# Mutations in a nanobody against a Bacillota ubiquitin-like domain-containing protein

The target is a ubiquitin-like domain-containing protein from Bacillota.

Target sequence: MEKISVTVKIPALGNTYEFIIPNNMSIGNVQNLIIRILNSEYGISNKCTDVTLFDMSDNTALRLECSCAQLGISDGAKLLLI

Starting nanobody, numbered sequentially along the chain rather than by an antibody scheme: QVQLVESGGGLVQPGGSLRLSCAASGFTFSKGAMNWVRQPPGKGLEWVSDISSSGSSATYVDSVEGRFTIIRDNDKKMVYLQMTSLKTEDTAVYYCAKDYFDDDKFGLYHEGQGTQVTVSS

The predicted pose of the binder on its target:
């Protein structure tokens, strides 16, 4: 199962984070995973609700039902969560 | 070397029960949350449940809430998923996974082969 490293900028938290994720996980599940990991680590339970994940290379919103593999999001991609 | 080995899957009828097990080694098991994820036939990975490092807090995807229970035993380095009231839509390969917290990197680490759960009449 292939994994990719992505960099996720999260302005609500004032920081950028690196995530290693399976490339066959849907974007919807990736968003939930990011939020759950950061909540477990930093206690952010209410700060990241109703978010959208964007590809910073072309400023497009990523479709929730697609995976990184299906969208062509590869290792080293820079993403924005707002 | 991190290893996560899943077992306990099988063929079961709707309404049945199974308990999945995950044996962990190669990392400090008690320091991170543990997860179950699943891959239904022809679909991508779905998150199912997590449990805090102490075992005191657990969350579930809505579709399994009330039917599945995640449990961890930090002394034995084991994670379990107790599944009841199984439905055909629970058919999937199930993987346990850890959160990765090295050098400000995070992620869902799963290297096991998974364990097949098939719910069919």
């Amino acid at each position: 199962m292939e994994k990719i490293s992505v960099t996720v900028k999260i302005p609500a938290l004032g920081n950028t984070y690196e995530f290693i994720i399976p490339n066959n996980m849907s974007i919807g599940n990736v968003q939930n995973l990011i939020i759950r990991i950061l909540n477990s680590e930093y206690g952010i339970s209410n700060k990241c609700t109703d978010v959208t994940l964007f590809d910073m290379s072309d400023n497009t919103a990523l479709r929730l039902e697609c995976s990184c593999a299906q969208l062509g999001i590869s290792d080293g991609a820079k993403l924005l969560l707002i | 070397q991190v290893q996560l080995v899943e077992s306990g899957g099988g063929l079961v009828q709707p309404g049945g029960s199974l308990r999945l097990s995950c044996a962990a080694s190669g990392f400090t098991f008690s320091k991170g949350a543990m997860n179950w994820v699943r891959q239904p036939p022809g679909k991508g990975l779905e998150w199912v449940s997590d449990i805090s490092s102490s075992g005191s807090s657990a969350t579930y995807v809505d579709s399994v809430e009330g039917r599945f229970t995640i449990i961890r035993d930090n002394d034995k380095k084991m994670v379990y998923l107790q599944m009841t009231s199984l439905k055909t839509e629970d058919t999937a390969v199930y993987y346990c996974a850890k959160d990765y917290f090295d050098d400000d990197k995070f992620g869902l680490y799963h290297e096991g082969q998974g364990t097949q759960v098939t719910v069919s009449s």

Every structure and binding outcome here is computed, and none has been measured.

## Candidate 1: D50R/K105H

The predicted consequence of D50R/K105H is weakened binding. In the parent sequence, the best design so far, binder D50 grazes target R36, while binder K105 lies against target E18. The mutant has no reliable bound model. An arginine facing R36 could be repelled, and histidine may suit the acidic E18 less well than lysine, but the two effects cannot be separated.

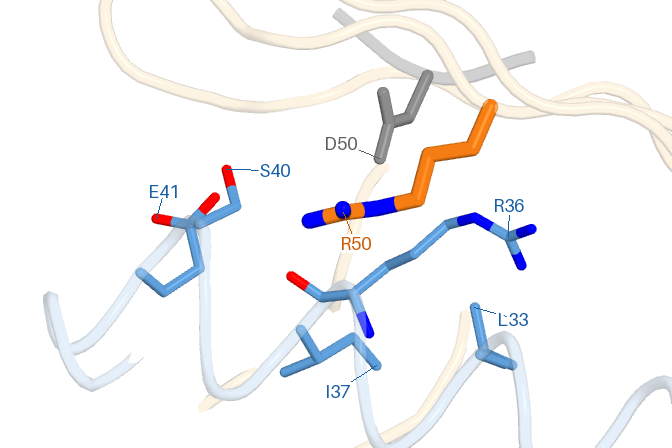
D50R beside target R36, I37 and E41, with the old side chain gray, the new one orange and target residues blue. In every panel, a dashed line is a polar contact in that particular model; only those that persist from model to model count as bonds in the text.

## Candidate 2: K105F

Modeling suggests that K105F, versus the parent sequence, loosens binding to the target. No dependable pose emerges, so we can only reason from the old contact. Lysine offers target E18 a flexible chain with a positive tip, and a rigid, uncharged ring is probably a poorer neighbor for that carboxylate.

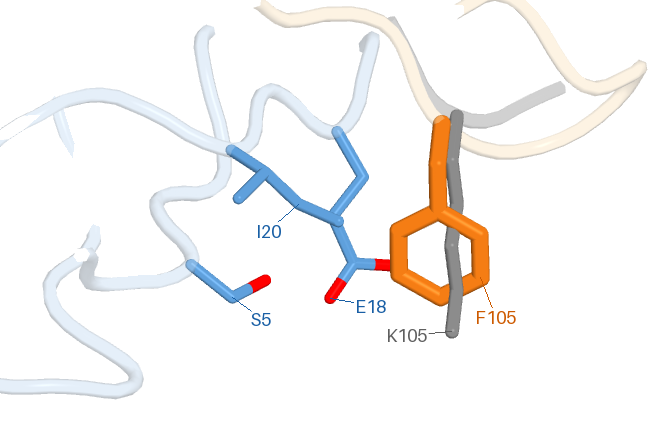
K105F with target S5, E18 and I20.

## Candidate 3: L108I/Y109Q

If I had to sum up the prediction for L108I/Y109Q in a word, it'd be neutral. Binder residue 108 still rests on target L33, though its backbone hydrogen bond with target I20 gives way to one with target K3. Binder residue 109 only brushes K3 either way. The hydrophobic contact seems to accept both isomers, and the parent sequence stays.

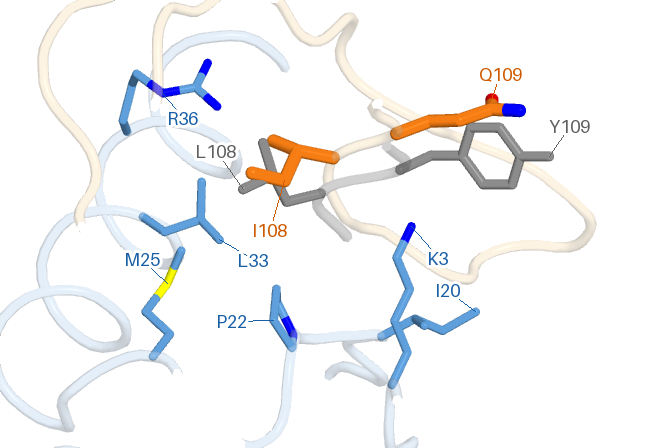
L108I/Y109Q near target K3, I20 and L33.

## Candidate 4: D104R

Predicted binding to the target, given D104R, stays level. Binder D104 hardly reaches target E18, whereas the arginine hydrogen-bonds to target N15, leans on target Y17 and pairs its backbone with that of E18. However, binder L108 loses its backbone bond to target I20. The gains and the loss may cancel, and the mutation is not kept.

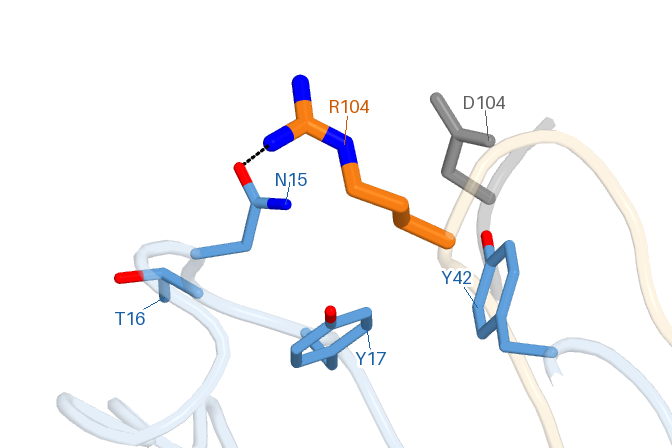
D104R alongside target N15, T16 and Y17.

## Candidate 5: F101G/F106V

Under F101G/F106V, computed affinity for the target goes down. Binder F101 has no persistent contact, but binder F106 nestles between the target's strand (Y17, F19) and helix (I37, L38, E41, Y42), with backbone bonds to target E18 and I20. The mutant cannot be placed with confidence. Valine is probably too small for that groove, although glycine at 101 could also loosen the loop.

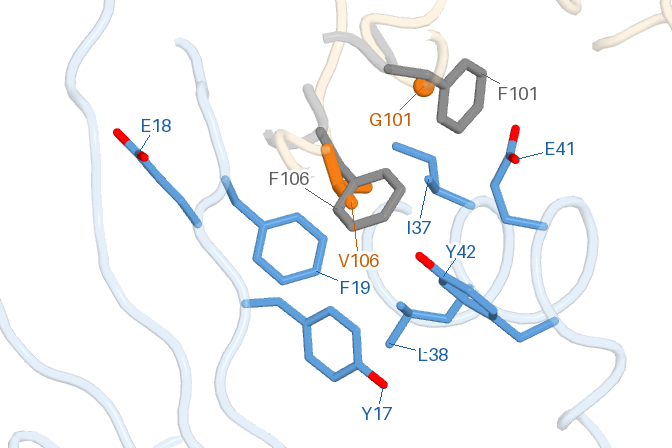
F101G/F106V with target Y17, F19, I37 and Y42.

## Candidate 6: F101R/D104L

Versus the parent sequence, the F101R/D104L variant is predicted to be by far the stronger binder. Binder residue 101, previously without a steady partner, now forms a salt bridge with E41 on the target helix. Binder L104 lies against target Y17 and makes a backbone bond with target E18, which the aspartate only skimmed.

Arginine at 104 makes those same contacts without a net gain, so the benefit may come from the salt bridge, from leucine's better match to an aromatic ring, or from both. The pair enters the parent sequence.

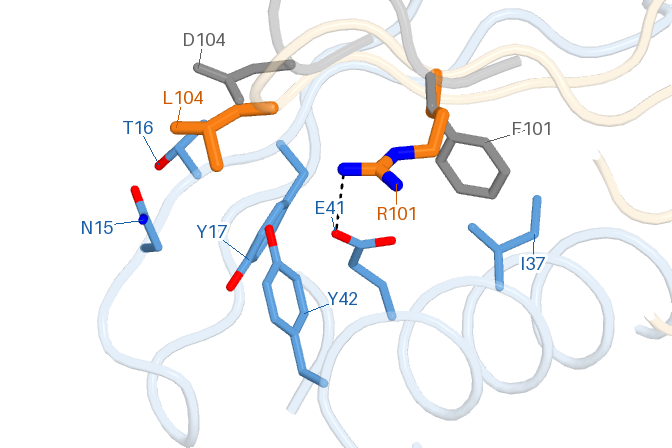
F101R/D104L with target Y17, E41 and Y42.

## Candidate 7: L108E

The expected consequence of L108E is greatly weakened binding. Binder L108 sits against L33 on the target helix, and with glutamate there is no trustworthy complex. The likely problem is the cost of stripping water from a carboxylate to set it against a nonpolar side chain.

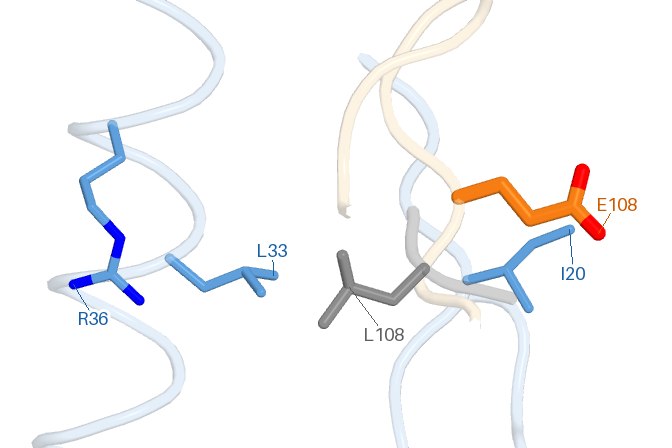
L108E near target I20, L33 and R36.

## Candidate 8: L104S/L108E

Modeling suggests that L104S/L108E loosens binding severely relative to the parent sequence. The binder gives up the leucines that meet target Y17 and L33, and no convincing pose remains. Since L108E is already very damaging alone, this says little about serine at 104.

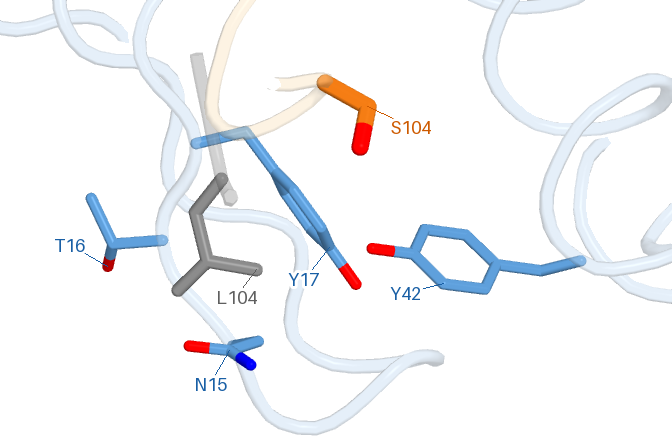
L104S near target N15, Y17 and Y42, with the variant laid onto the earlier design's pose.

## Candidate 9: Y109D

In a word, the prediction for Y109D is better. Both tyrosine and aspartate make only glancing contact with target K3, but binder E111 gains a hydrogen bond to the backbone of target M1. A negative charge near K3 may help, or the smaller residue may let the neighboring chain settle; the contacts at 109 itself do not explain the gain. Y109D is carried forward.

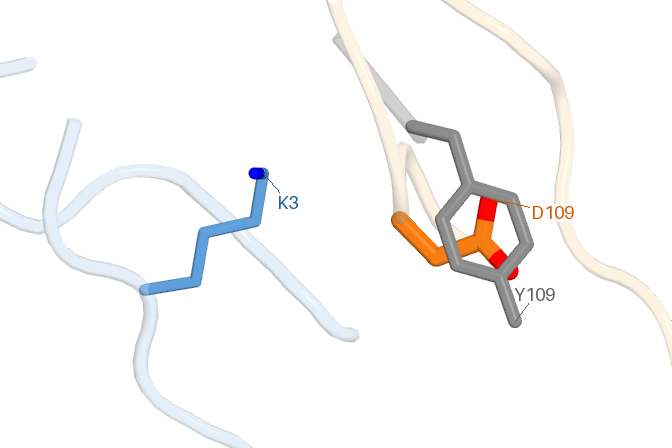
Y109D beside target K3.

## Candidate 10: L104Y/F106N

Given L104Y/F106N, modeled binding drops sharply. Binder N106 keeps the backbone pairing, still meets target F19 and I37, and adds hydrogen bonds to target Y42 and the E18 backbone, but it covers much less of the groove. Binder Y104 loses leucine's contact with target Y17 and its backbone bond to E18.

Elsewhere, binder K105 loses a salt bridge to E18, while binder L108 picks up target P22. I infer that the new polar bonds cannot repay the lost packing, though either mutation could contribute.

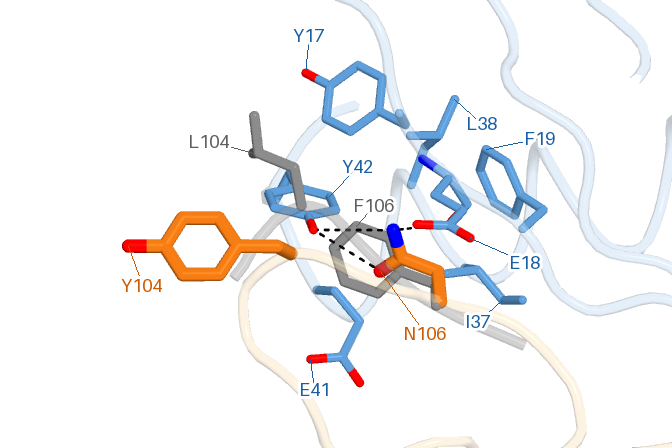
L104Y/F106N among target Y17, E18, F19, I37 and Y42.

## Candidate 11: K105Y/G107W

Under K105Y/G107W, predicted affinity goes far down. Tyrosine removes the charge that binder K105 pairs with target E18. Binder G107 lies just within reach of target I20 and I37, where a tryptophan may well not fit. Without a credible model of the mutant complex, both explanations remain tentative.

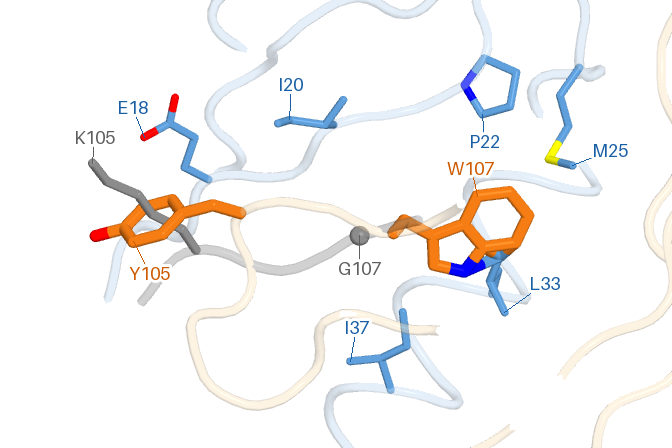
K105Y/G107W with target E18, I20 and I37.

## Candidate 12: L104G/L108Y

Versus the parent sequence, the L104G/L108Y variant is expected to be the weaker binder. Binder Y108 looks accommodated, retaining target L33 and the backbone bond to target I20 while reaching target P22. Binder G104, however, lets go of target Y17 and E18.

The changes spread: binder R101 leaves its salt bridge with target E41 for I20, binder Y100 loses I20, and binder E111 loses its bond to target M1. Glycine's flexibility may let the loop rearrange, but the larger tyrosine could also push it.

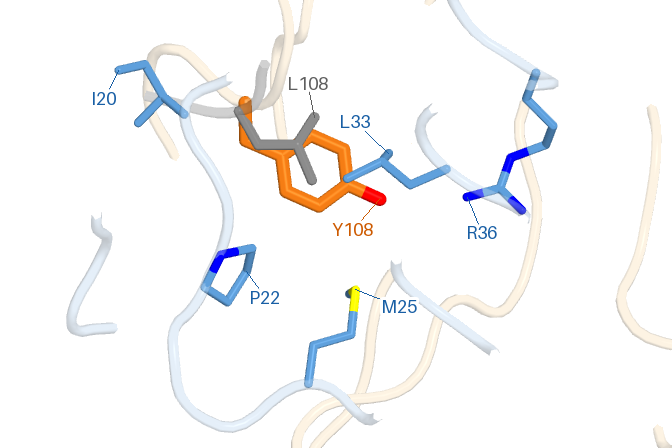
L108Y near target I20, P22 and L33.

## Candidate 13: D99Q/L108I

The computed consequence of D99Q/L108I is strengthened binding. Binder D99 only grazes target I37, whereas glutamine settles against it, plausibly because a longer, uncharged chain suits this hydrophobic part of the helix. Binder I108 preserves leucine's contact with target L33 and backbone bond to target I20.

The new contact points toward Q99, as does the neutral result of L108I/Y109Q, but neither mutation is tested alone. Both join the parent sequence.

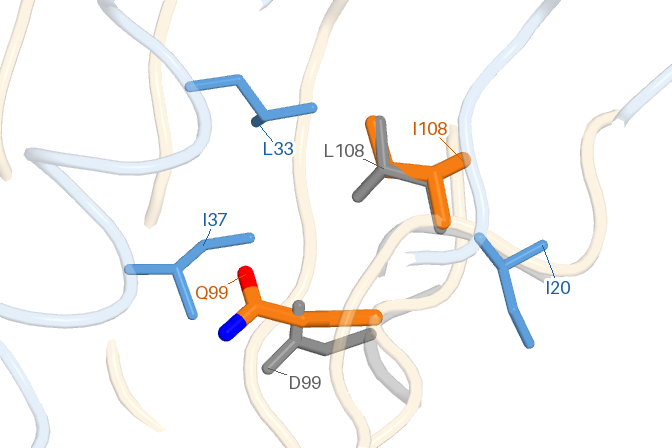
D99Q/L108I with target I20, L33 and I37.

## Candidate 14: F106K/I108L

The modeled complex suggests that F106K/I108L greatly loosens binding compared with the parent sequence. Binder K106 follows much of the groove, hydrogen-bonding to target Y42 and forming a salt bridge with target E41, but it misses target L38. Binder R101 loses its hold on E41, and binder E111 its bond to target M1.

New contacts from binder L108 to target P22 and binder D103 to Y42 do not compensate. Because leucine at 108 is tolerated in earlier parents, I suspect the lysine, which replaces an aromatic ring and may compete with R101.

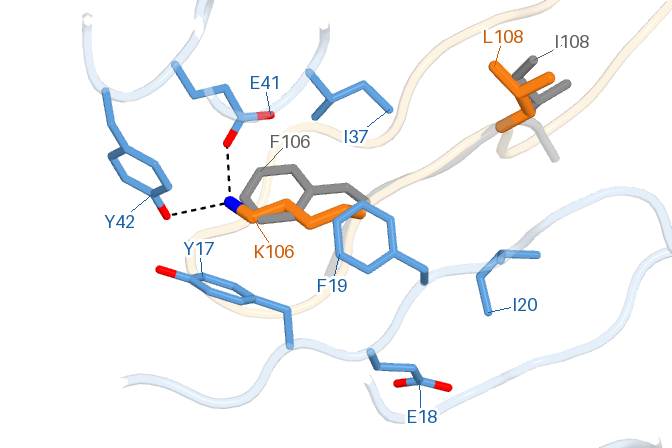
F106K/I108L among target Y17, F19, I20, E41 and Y42.

## Candidate 15: L104K/D109Y

If I had to sum up the prediction for L104K/D109Y, it'd be much worse. Binder K104 retains the contacts with target Y17 and E18 and adds a hydrogen bond to target N15. Binder Y109 loses only faint contacts with target K3 and I20. These changes hardly explain so large a fall. Reversing the favorable Y109D probably contributes, and lysine may suit Y17 less well than leucine.

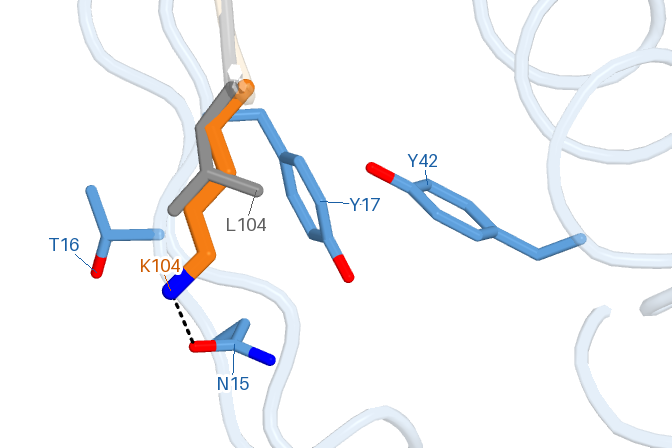
L104K alongside target N15, T16 and Y17.

## Candidate 16: F106W/H110F

Expected binding to the target, given F106W/H110F, drops steeply. The variant has no well-defined bound position. Binder H110 is only marginally in touch with target K3, whereas binder F106 is closely surrounded, so my guess is that the larger indole overfills the groove. A contribution from H110F cannot be excluded.

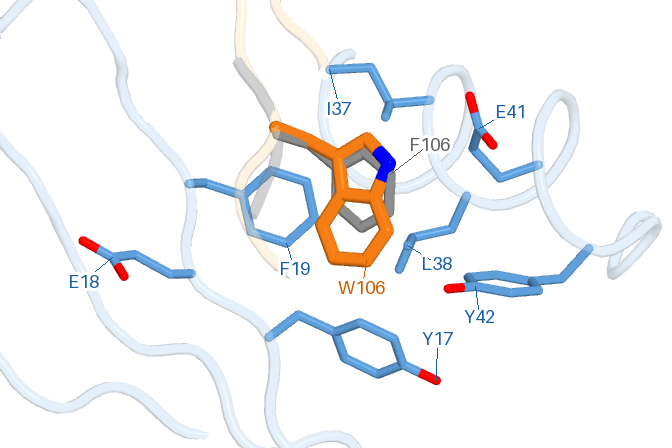
F106W among target Y17, F19, I37, L38 and Y42.

## Candidate 17: L104T/I108Q

Under L104T/I108Q, modeled affinity goes down a long way. In the parent sequence, binder L104 and I108 present nonpolar surfaces to target Y17 and L33. A short threonine and a polar glutamine probably cover those surfaces poorly, but there is no reliable pose to show which matters more.

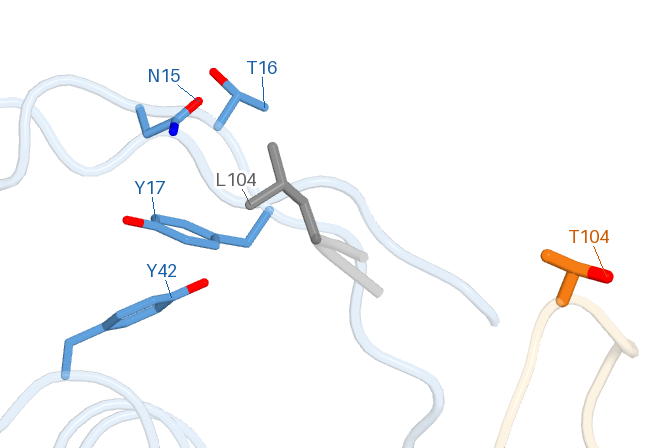
L104T near target N15, Y17 and Y42, with the variant superimposed on the earlier design's pose.

## Candidate 18: G107N

Versus the parent sequence, the G107N variant is predicted to be much the weaker binder. Binder G107 lightly contacts target F19, I20 and I37, and asparagine leaves no convincing complex. This single mutation, consistent with K105Y/G107W, suggests that the site lacks room for a side chain or needs a backbone shape that glycine adopts most easily.

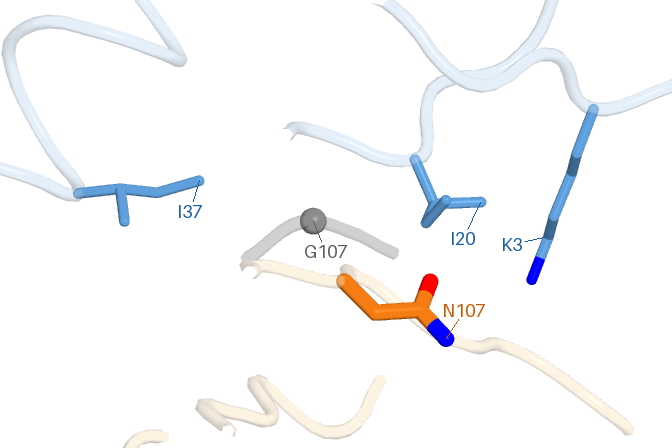
G107N with target K3, I20 and I37.

## The design carrying D99Q/F101R/D104L/L108I/Y109D

The best design overall is candidate 13, which has a confidently modeled interface and is predicted to bind far better than the starting nanobody.

Final sequence: QVQLVESGGGLVQPGGSLRLSCAASGFTFSKGAMNWVRQPPGKGLEWVSDISSSGSSATYVDSVEGRFTIIRDNDKKMVYLQMTSLKTEDTAVYYCAKQYRDDLKFGIDHEGQGTQVTVSS

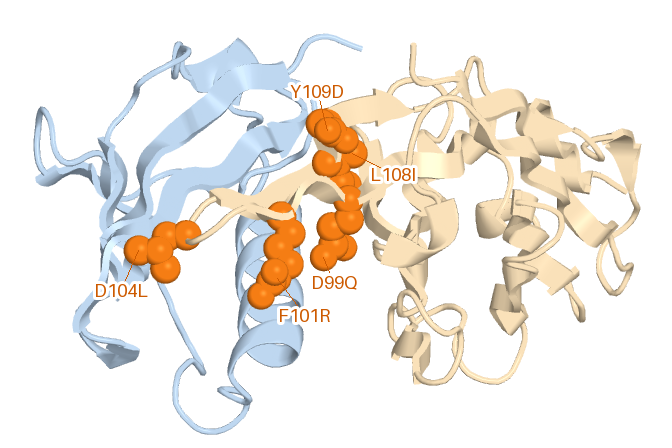
The whole final complex, with the target pale blue, the binder pale orange and side chains that differ from the start as orange spheres.

## What this target wants from a binder

The predictions favor a binder loop that pairs its backbone with the target strand at E18 and I20 and sets F106 between that strand and the helix. Around this anchor, they favor leucine at 104 against target Y17, lysine at 105 beside target E18, glycine at 107, and isoleucine or leucine at 108 against target L33.

They also favor aspartate at binder position 109 near target K3. Arginine at 101 for target E41 and glutamine at 99 for target I37 look useful too, although each, like L104, arrives as half of a pair. Binder L45 and Y95 on target M1, W47 on target R36, Y100 on target I20 and E111 on target K3 round out the interface, but are never varied.

The models argue against replacing binder F106 or G107, placing an acid or probably a polar amide at 108, putting a ring at 105, or making 104 very small. Extra hydrogen bonds are a poor guide to predicted affinity here, especially when they come at the expense of hydrophobic packing.